# Antibody Fv variants against the mRNA interferase MazF

The target was the mRNA interferase MazF from Epsilonproteobacteria: MEEVNPFDQWNKIKKSTNKKNYPLHFKEREIYYIRIGKNIGYEQNGKGDFFLRPVLILRKFNRFFFIGIPLTSQAKDDIFHYKFSFKENKESYAVLSQIRAFDANRLERKIGKMSNNDFIELKERIKELLKL

The starting Fv, with VH and VL each numbered sequentially, was: VH: QVQLVQSGAEVKKPGSSVKVSCKASGYTSNNLYISWVRQAPGQGLEWMGRILPALDTTNYAQKFQGRVTITADKSTSTAYMELSSLRSEDTAVYYCARNSAKTYSRNFLAYWGQGTTVTVSS VL: QSVLTQPPSASGTPGQRVTISCSGSSSNIGGFNVNWYQQLPGTAPKLLIYDNKRAHRGVPDRFSGSKSGTSASLAISGLQSEDEADYYCAAGDDSLKAGVFGGGIKLTVL

Folding the sequences together gives this model.
């Protein structure tokens, strides 16, 4: 019996995810659990059977494609983390160094929305971090 | 706890420059904004700009763009505000202020320095 | 003139409830959280309320904030003589790309 390899498990999920024909409707500032997958090195990984992680929708290009930022609940006080809350009594941290493009087929379910105030300030922090 | 201590009062002639310092002590972080706010005699508060020391990035109010320079020395936890081409209208108390990690909301100024009086007269 | 409008003065007597207003636009209060500052004569400003309604550490419960649309309010219940001060609302402004303060309101306690 072969040992369970998370990269092989993700590859199966990845193939089924790629075949989806009906992406969810999504908007900027919304937060979704997405199938982020099993990735390389320090890149963010998903958890559970579908390799899920909360992701903020930063920029929507069209109904198929967006730029997102993974979230973590682990507290960090450094230039790579933006602290905010979108649920009562729960802190979340946007991992600014993990910004990337995603296909909408990765979207699983909406779990919240970032406030307009935080969204504006988050974008300023990204600009500062990237020196744009 | 967190204290912001500013340099002393200054008397300047028109056309000169002033550089005010702001040293943070207590719980400090280079990942927190330091902002500068001034108050002319009998007037309200006026936001001048801010710096994020960890990234050495600045944001200035348009009114001061080109005349103000905000810098930070991370090793001493000290920020500086330099205002050039001084005019009598620049006579004011200059405050530094710092946010906290509770929120990154703009113009959230949790801790304030004592103020530095700058008088511009001939 | 500030883009955030406050009345220049207000007054009350000890024990009364006083409400201090701050009016802005969609480019500031409409999109940004509001913070409130108290300034006693001859002293630096002090944070009272942040993110519209959250009390800063050590601020008495009689101070409360609210925001509706493009307007914000600071309420002081059980007014005390030590509340005599200048009060400023503050927010970001996306049009100016800066922080902004209201013009300030002088509260007199009679």
């Amino acid at each position: 019996m072969e040992e369970v390899n998370p990269f092989d498990q993700w590859n199966k999920i990845k193939k089924s995810t790629n075949k989806k024909n009906y992406p969810l409707h999504f908007k900027e500032r919304e937060i979704y659990y997405i199938r982020i997958g099993k990735n390389i090195g320090y890149e963010q990984n998903g958890k559970g059977d579908f390799f899920l992680r909360p992701v903020l929708i930063l920029r929507k290009f069209n109904r198929f494609f967006f730029i997102g930022i993974p979230l973590t609940s682990q507290a960090k006080d450094d230039i790579f983390h933006y602290k905010f809350s979108f649920k009562e009594n729960k802190e979340s941290y946007a991992v600014l160094s993990q910004i990337r493009a995603f296909d909408a087929n990765r979207l699983e379910r909406k779990i919240g929305k970032m406030s307009n105030n935080d969204f504006i300030e988050l974008k300023e922090r990204i600009k500062e971090l990237l020196k744009l | 706890q967190v204290q912001l201590v500013q340099s002393g009062a200054e008397v300047k002639k028109p056309g000169s420059s002033v550089k005010v310092s702001c040293k943070a002590s207590g719980y400090t972080s280079n990942n927190l904004y330091i902002s500068w706010v001034r108050q002319a005699p009998g007037q309200g508060l006026e936001w001048m700009g801010r710096i994020l020391p960890a990234l050495d990035t600045t944001n200035y109010a348009q009114k001061f763009q080109g005349r103000v320079t905000i810098t930070a020395d991370k090793s001493t936890s000290t920020a500086y505000m330099e205002l050039s081409s001084l005019r009598s209208e620049d006579t004011a108390v200059y405050y530094c202020a710092r946010n906290s990690a509770k929120t990154y909301s703009r113009n959230f100024l949790a801790y304030w320095g004592q103020g530095t009086t700058v008088t511009v007269s001939s | 003139q500030s883009v955030l409008t406050q009345p220049p003065s207000a007054s009350g007597t000890p024990g009364q409830r006083v409400t201090i207003s701050c009016s802005g636009s969609s480019s500031n209060i409409g999109g940004f959280n509001v913070n409130w500052y108290q300034q006693l004569p001859g002293t630096a400003p002090k944070l009272l309320i942040y993110d519209n309604k959250r009390a800063h550490r050590g601020v008495p419960d009689r101070f409360s904030g609210s925001k509706s649309g493009t307007s914000a309010s600071l309420a002081i219940s059980g007014l005390q003589s030590e509340d005599e001060a200048d009060y400023y609302c503050a927010a970001g402004d996306d049009s100016l790309k800066a922080g902004v303060f209201g013009g300030g309101i002088k509260l007199t306690v009679l």

All structures and effects on binding described here were computed, not measured.

## 1. VL N33->D

Changing VL N33->D in CDR-L1 made the starting design a far poorer predicted binder. The asparagine had rested against target N117 and formed a hydrogen bond to it through its own backbone. With aspartate, the Fv could not be placed reliably on the target. The two side chains are almost the same shape, so the likely cause was the added negative charge or the loss of the amide. The starting design remained the parent.

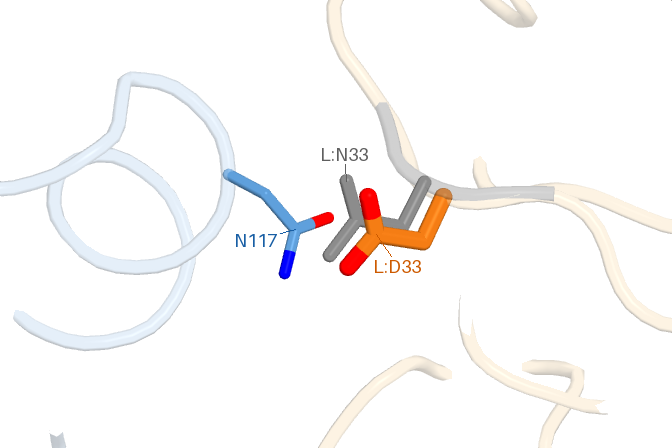
VL N33->D is shown beside target N117, with the old side chain in gray, the new one in orange and the target in blue. Here and below, any dashes link polar atoms that lie close in one sampled model; a bond that most other predictions lack is treated as absent in the text.

## 2. VL F32->W

With VL F32->W, the modelled interface deteriorated sharply. In the parent, this CDR-L1 phenylalanine made a hydrophobic contact with I120 on a target helix. The variant had no dependable binding geometry, so its contacts could not be read. Tryptophan is also aromatic, but its double ring may have been too large for the space beside the helix. The change was dropped.

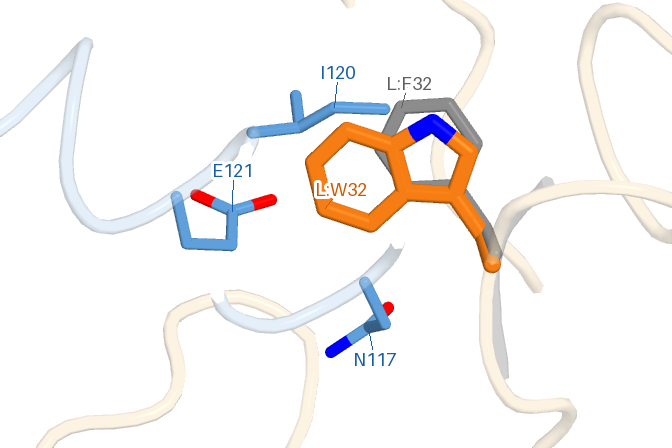
VL F32->W is overlaid on the parent's pose, near target N117, I120 and E121.

## 3. VH N31->Y and VL G31->Y

The design combining VH N31->Y and VL G31->Y was a much poorer predicted binder than the parent. VH N31, in CDR-H1, had lain against target D78 and I79, with hydrogen bonds to the D78 backbone and to target R125. VL G31, in CDR-L1, had used its backbone to bond to target N116.

With both tyrosines present, the position of the Fv became uncertain. Either ring could have crowded a site previously occupied by a small residue, but their effects could not be separated. Neither was kept.

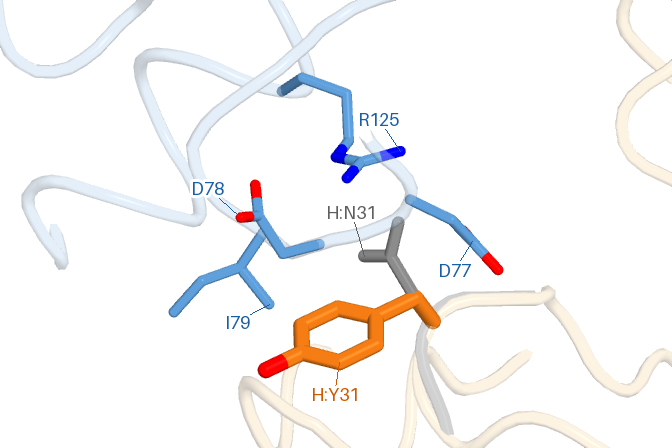
VH N31->Y is superimposed on the parent's pose, with target D77, D78, I79 and R125.

## 4. VL G31->V and VL N52->D

The modelled interface improved when VL G31->V was paired with VL N52->D. In place of the glycine's bond to target N116, VL V31 formed a backbone-to-backbone hydrogen bond with target N117 and packed against target I120. VL position 52, in CDR-L2, had no persistent contact with the target before or after. Elsewhere, VH Y104 lost its packing against target K83, and VH R106 lost its backbone bond to target E121.

The contacts suggested that a small hydrophobic side chain suited the surface around I120, although the valine was not tested alone. This design became the parent.

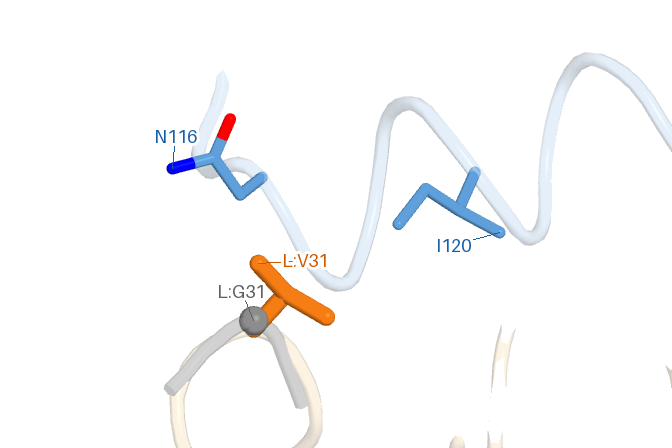
VL G31->V is shown with target N116 and I120.

## 5. VH A101->G and VH Y104->N

Two changes in CDR-H3, VH A101->G and VH Y104->N, produced a better predicted binder. The glycine preserved the backbone hydrogen bond that alanine had made to target K83. The asparagine stayed against target Y82, as the tyrosine had, and added a hydrogen bond to the K83 backbone. Further away, VH S29 gained a bond to target D77 and VL D94 came against target I120, while VH S105 lost its bond to target N117.

A short amide is well suited to pairing with exposed backbone on a strand, and glycine may have helped the loop adjust. The gain could be assigned only to the pair, and both were carried forward.

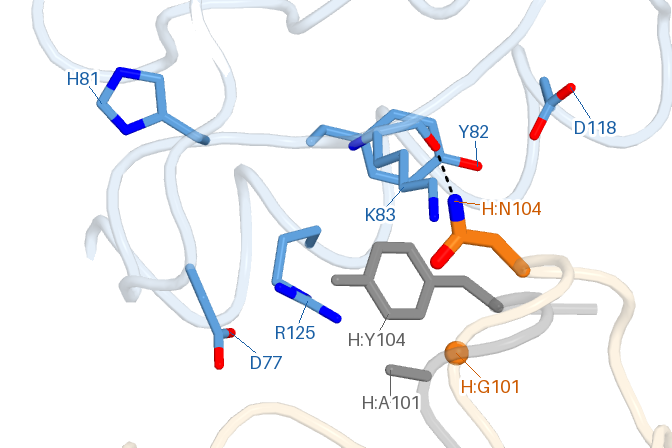
VH Y104->N and VH A101->G are shown among target D77, H81, Y82, K83, D118 and R125.

## 6. VH R106->N

On its own, VH R106->N caused a large deterioration in the modelled interface. The CDR-H3 arginine had lain along target E121 and formed a salt bridge with it. No trustworthy arrangement of the complex emerged with asparagine. Being shorter and neutral, it probably could supply neither the reach nor the charge that matched this glutamate. Design 5 remained the parent.

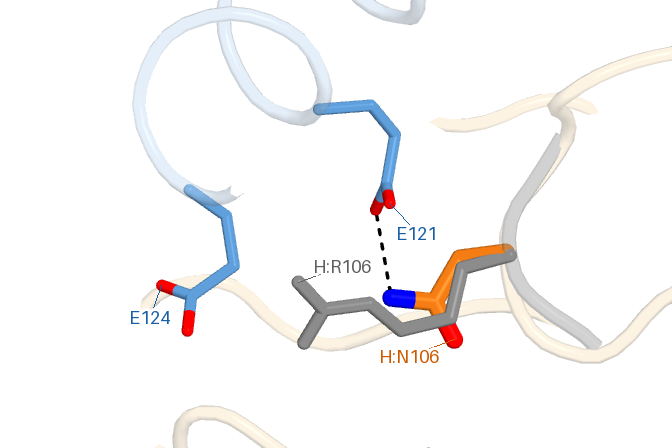
VH R106->N is shown next to target E121 and E124.

## 7. VH A54->V and VH N104->E

Together, VH A54->V and VH N104->E gave a far poorer predicted binder. VH A54, in CDR-H2, had only grazed target I79, whereas VH N104 had contacted target Y82 and bonded to the backbone of target K83. The variant's placement was too uncertain to show what replaced these contacts.

Glutamate adds a negative charge and lacks the amide's hydrogen-bond donor, which may have made it a poor partner for the strand. Crowding by the valine was also possible. Both changes were discarded.

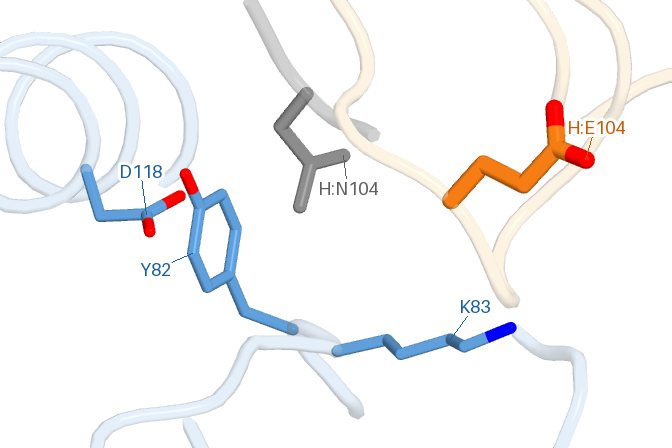
VH N104->E is laid over the parent's pose, near target Y82, K83 and D118.

## 8. VH Y33->H and VL D94->S

After VH Y33->H and VL D94->S, the modelled interface deteriorated. The CDR-H1 tyrosine had both packed against and hydrogen-bonded to target E128, but histidine made only glancing contact with target R125 and E128. In CDR-L3, serine did not maintain the aspartate's contact with target I120. The backbone bond from VH G101 to target K83 also disappeared.

Both replacements were smaller than the residues they displaced, so insufficient reach was a plausible explanation at either site. The parent was unchanged.

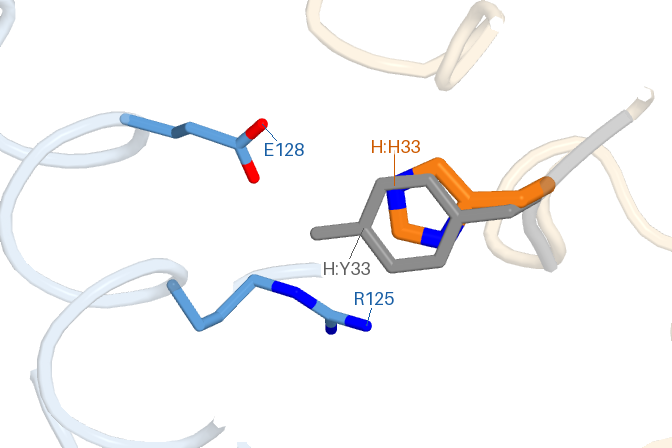
VH Y33->H is shown with target R125 and E128.

## 9. VL V31->I and VL N33->D

The CDR-L1 pair VL V31->I and VL N33->D yielded a poorer predicted binder. Isoleucine merely brushed target N116, N117 and I120, giving up the valine's backbone bond to N117 and its close fit against I120. Aspartate still lay against N117 but lacked the backbone bond that asparagine had made. VH Y33 also stopped packing against target E128.

The loss of both bonds to N117 suggested that the loop had shifted. The aspartate had been harmful alone in design 1, so the decline could not be pinned on isoleucine. Neither change was retained.

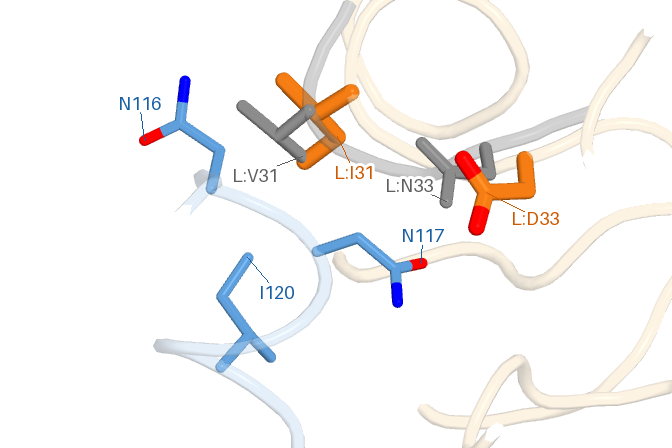
VL V31->I and VL N33->D are shown alongside target N116, N117 and I120.

## 10. VL F32->M

The single change VL F32->M improved the modelled interface. Where phenylalanine had packed against target I120, methionine lay against both I120 and E121. New hydrogen bonds appeared in the other chain as well: VH Y33 and VH N104 each reached target R125, and VH S105 regained target N117.

Taken with the tryptophan in design 2, this suggested that a flexible, unbranched hydrophobic side chain followed the helix surface better than a rigid ring, perhaps letting VH settle too. This design replaced design 5 as the parent.

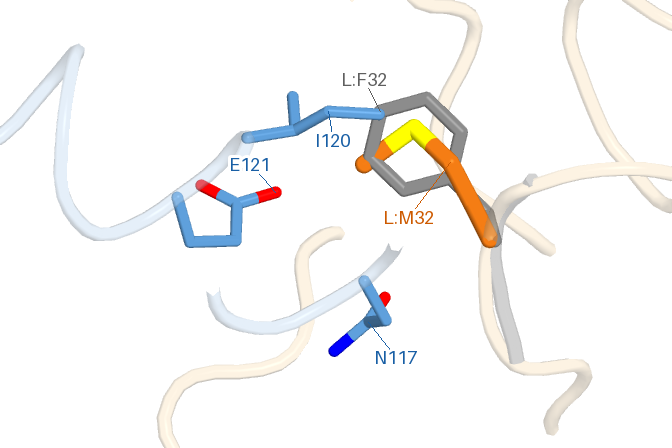
VL F32->M is shown with target N117, I120 and E121.

## 11. VH T57->I

Introducing VH T57->I in CDR-H2 resulted in a much poorer predicted binder. Threonine had both touched target E128 and hydrogen-bonded to it, and isoleucine kept only the packing. VH Y33 also lost its hydrogen bonds to target R125 and E128, along with its packing against E128.

The threonine hydroxyl therefore appeared to support a polar network around the glutamate, which a larger, nonpolar side chain could not join and may have disrupted. The threonine was kept.

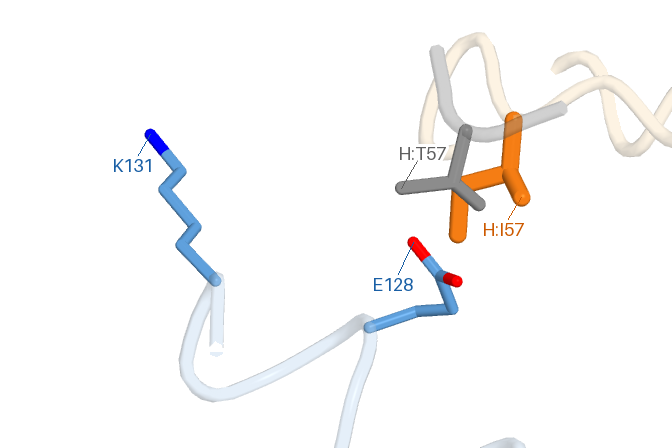
VH T57->I is shown near target E128 and K131.

## 12. VH R106->N and VL V31->L

The modelled interface deteriorated with VH R106->N and VL V31->L. In this parent, the arginine held target E121 through a salt bridge, packing and a backbone hydrogen bond, whereas asparagine scarcely reached it. Leucine preserved the valine's contacts with target N117 and I120 and added packing against target N116. VH Y33 lost its bond to target R125.

These contacts and design 6 both implicated the loss of arginine, leaving the leucine's own effect unresolved. Design 10 stayed as the parent.

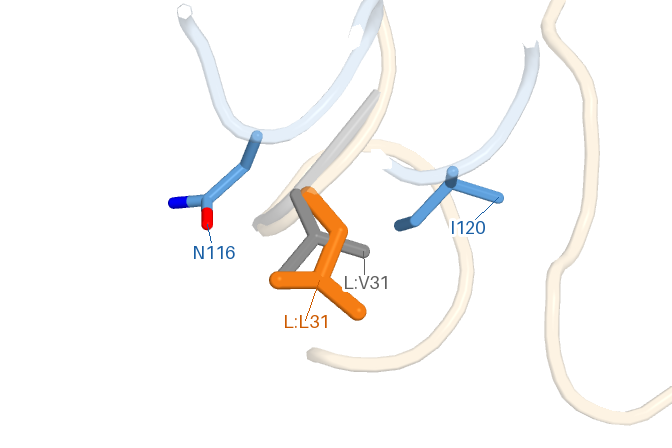
VL V31->L is shown beside target N116 and I120.

## 13. VH N31->E and VL D94->N

A design carrying VH N31->E and VL D94->N was a poorer predicted binder. Glutamate remained against target D78 and I79 but lost the asparagine's hydrogen bond to the D78 backbone. VL N94 contacted target I120, as the aspartate had.

The missing bond, together with a negative charge placed near target D77 and D78, offered the likelier explanation, though a contribution from the VL change could not be excluded. Both were set aside.

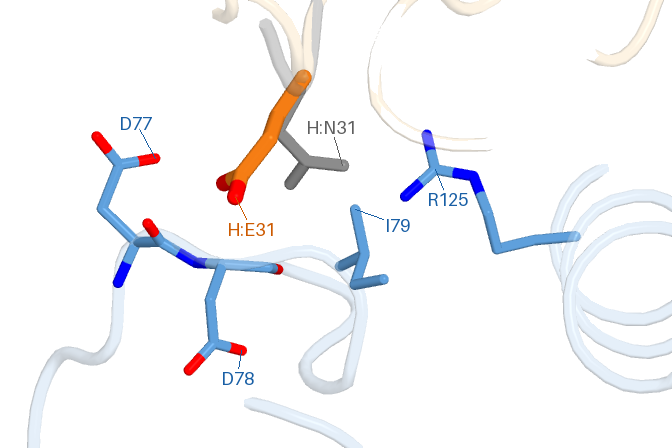
VH N31->E is shown with target D77, D78, I79 and R125.

## 14. VH N31->Y and VL M32->T

Combining VH N31->Y with VL M32->T made the modelled interface deteriorate severely. In the parent, the asparagine had engaged the target loop at D78 and I79, and the methionine had spanned target I120 and E121. The variant gave no credible bound structure. Tyrosine may have been too bulky, as was possible in design 3, or threonine too short, but neither was tested alone. Neither was adopted.

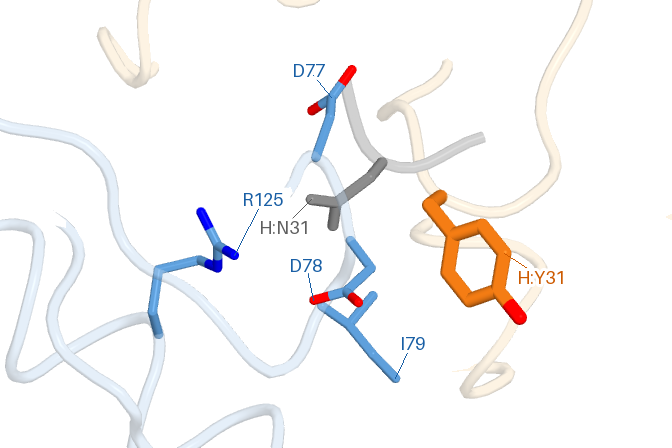
VH N31->Y is shown among target D77, D78, I79 and R125.

## The final design and what the predictions favored

Design 10 was the best overall, a far better predicted binder than the start, with a confidently modelled interface. It carried VH A101->G, VH Y104->N, VL G31->V, VL F32->M and VL N52->D.

Its sequence was: VH: QVQLVQSGAEVKKPGSSVKVSCKASGYTSNNLYISWVRQAPGQGLEWMGRILPALDTTNYAQKFQGRVTITADKSTSTAYMELSSLRSEDTAVYYCARNSGKTNSRNFLAYWGQGTTVTVSS VL: QSVLTQPPSASGTPGQRVTISCSGSSSNIGVMNVNWYQQLPGTAPKLLIYDDKRAHRGVPDRFSGSKSGTSASLAISGLQSEDEADYYCAAGDDSLKAGVFGGGIKLTVL

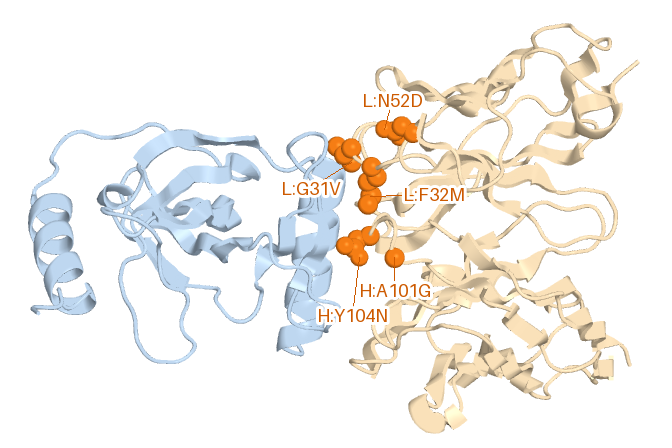
The whole final complex is shown with the target in pale blue, the binder in pale orange and the side chains that differ from the start as orange spheres.

Along the target's helical surface, the predictions favored positive charges and hydrogen-bond donors opposite the glutamates. VH R106 and VH R50 formed salt bridges with target E121, and VL K97 formed one with target E124. The hydroxyl-bearing VH Y33 and VH T57 bonded to target E128. Single changes gave the clearest support for keeping VH R106 and VH T57.

Around target I120, they favored moderately sized hydrophobic side chains: flexible methionine at VL 32 and, less certainly, valine at VL 31. Next to this patch, target N117 was held by VH S105 and the backbones of VL V31 and VL N33. At the target's loop and strand, small neutral amides were preferred, with VH N31 and VH N104 bonding to the backbones of target D78 and K83, respectively.

The predictions argued directly against tryptophan at VL 32, aspartate at VL 33, isoleucine at VH 57 and asparagine at VH 106. On the weaker evidence of paired changes, they also disfavored tyrosine or glutamate at VH 31, histidine at VH 33 and glutamate at VH 104.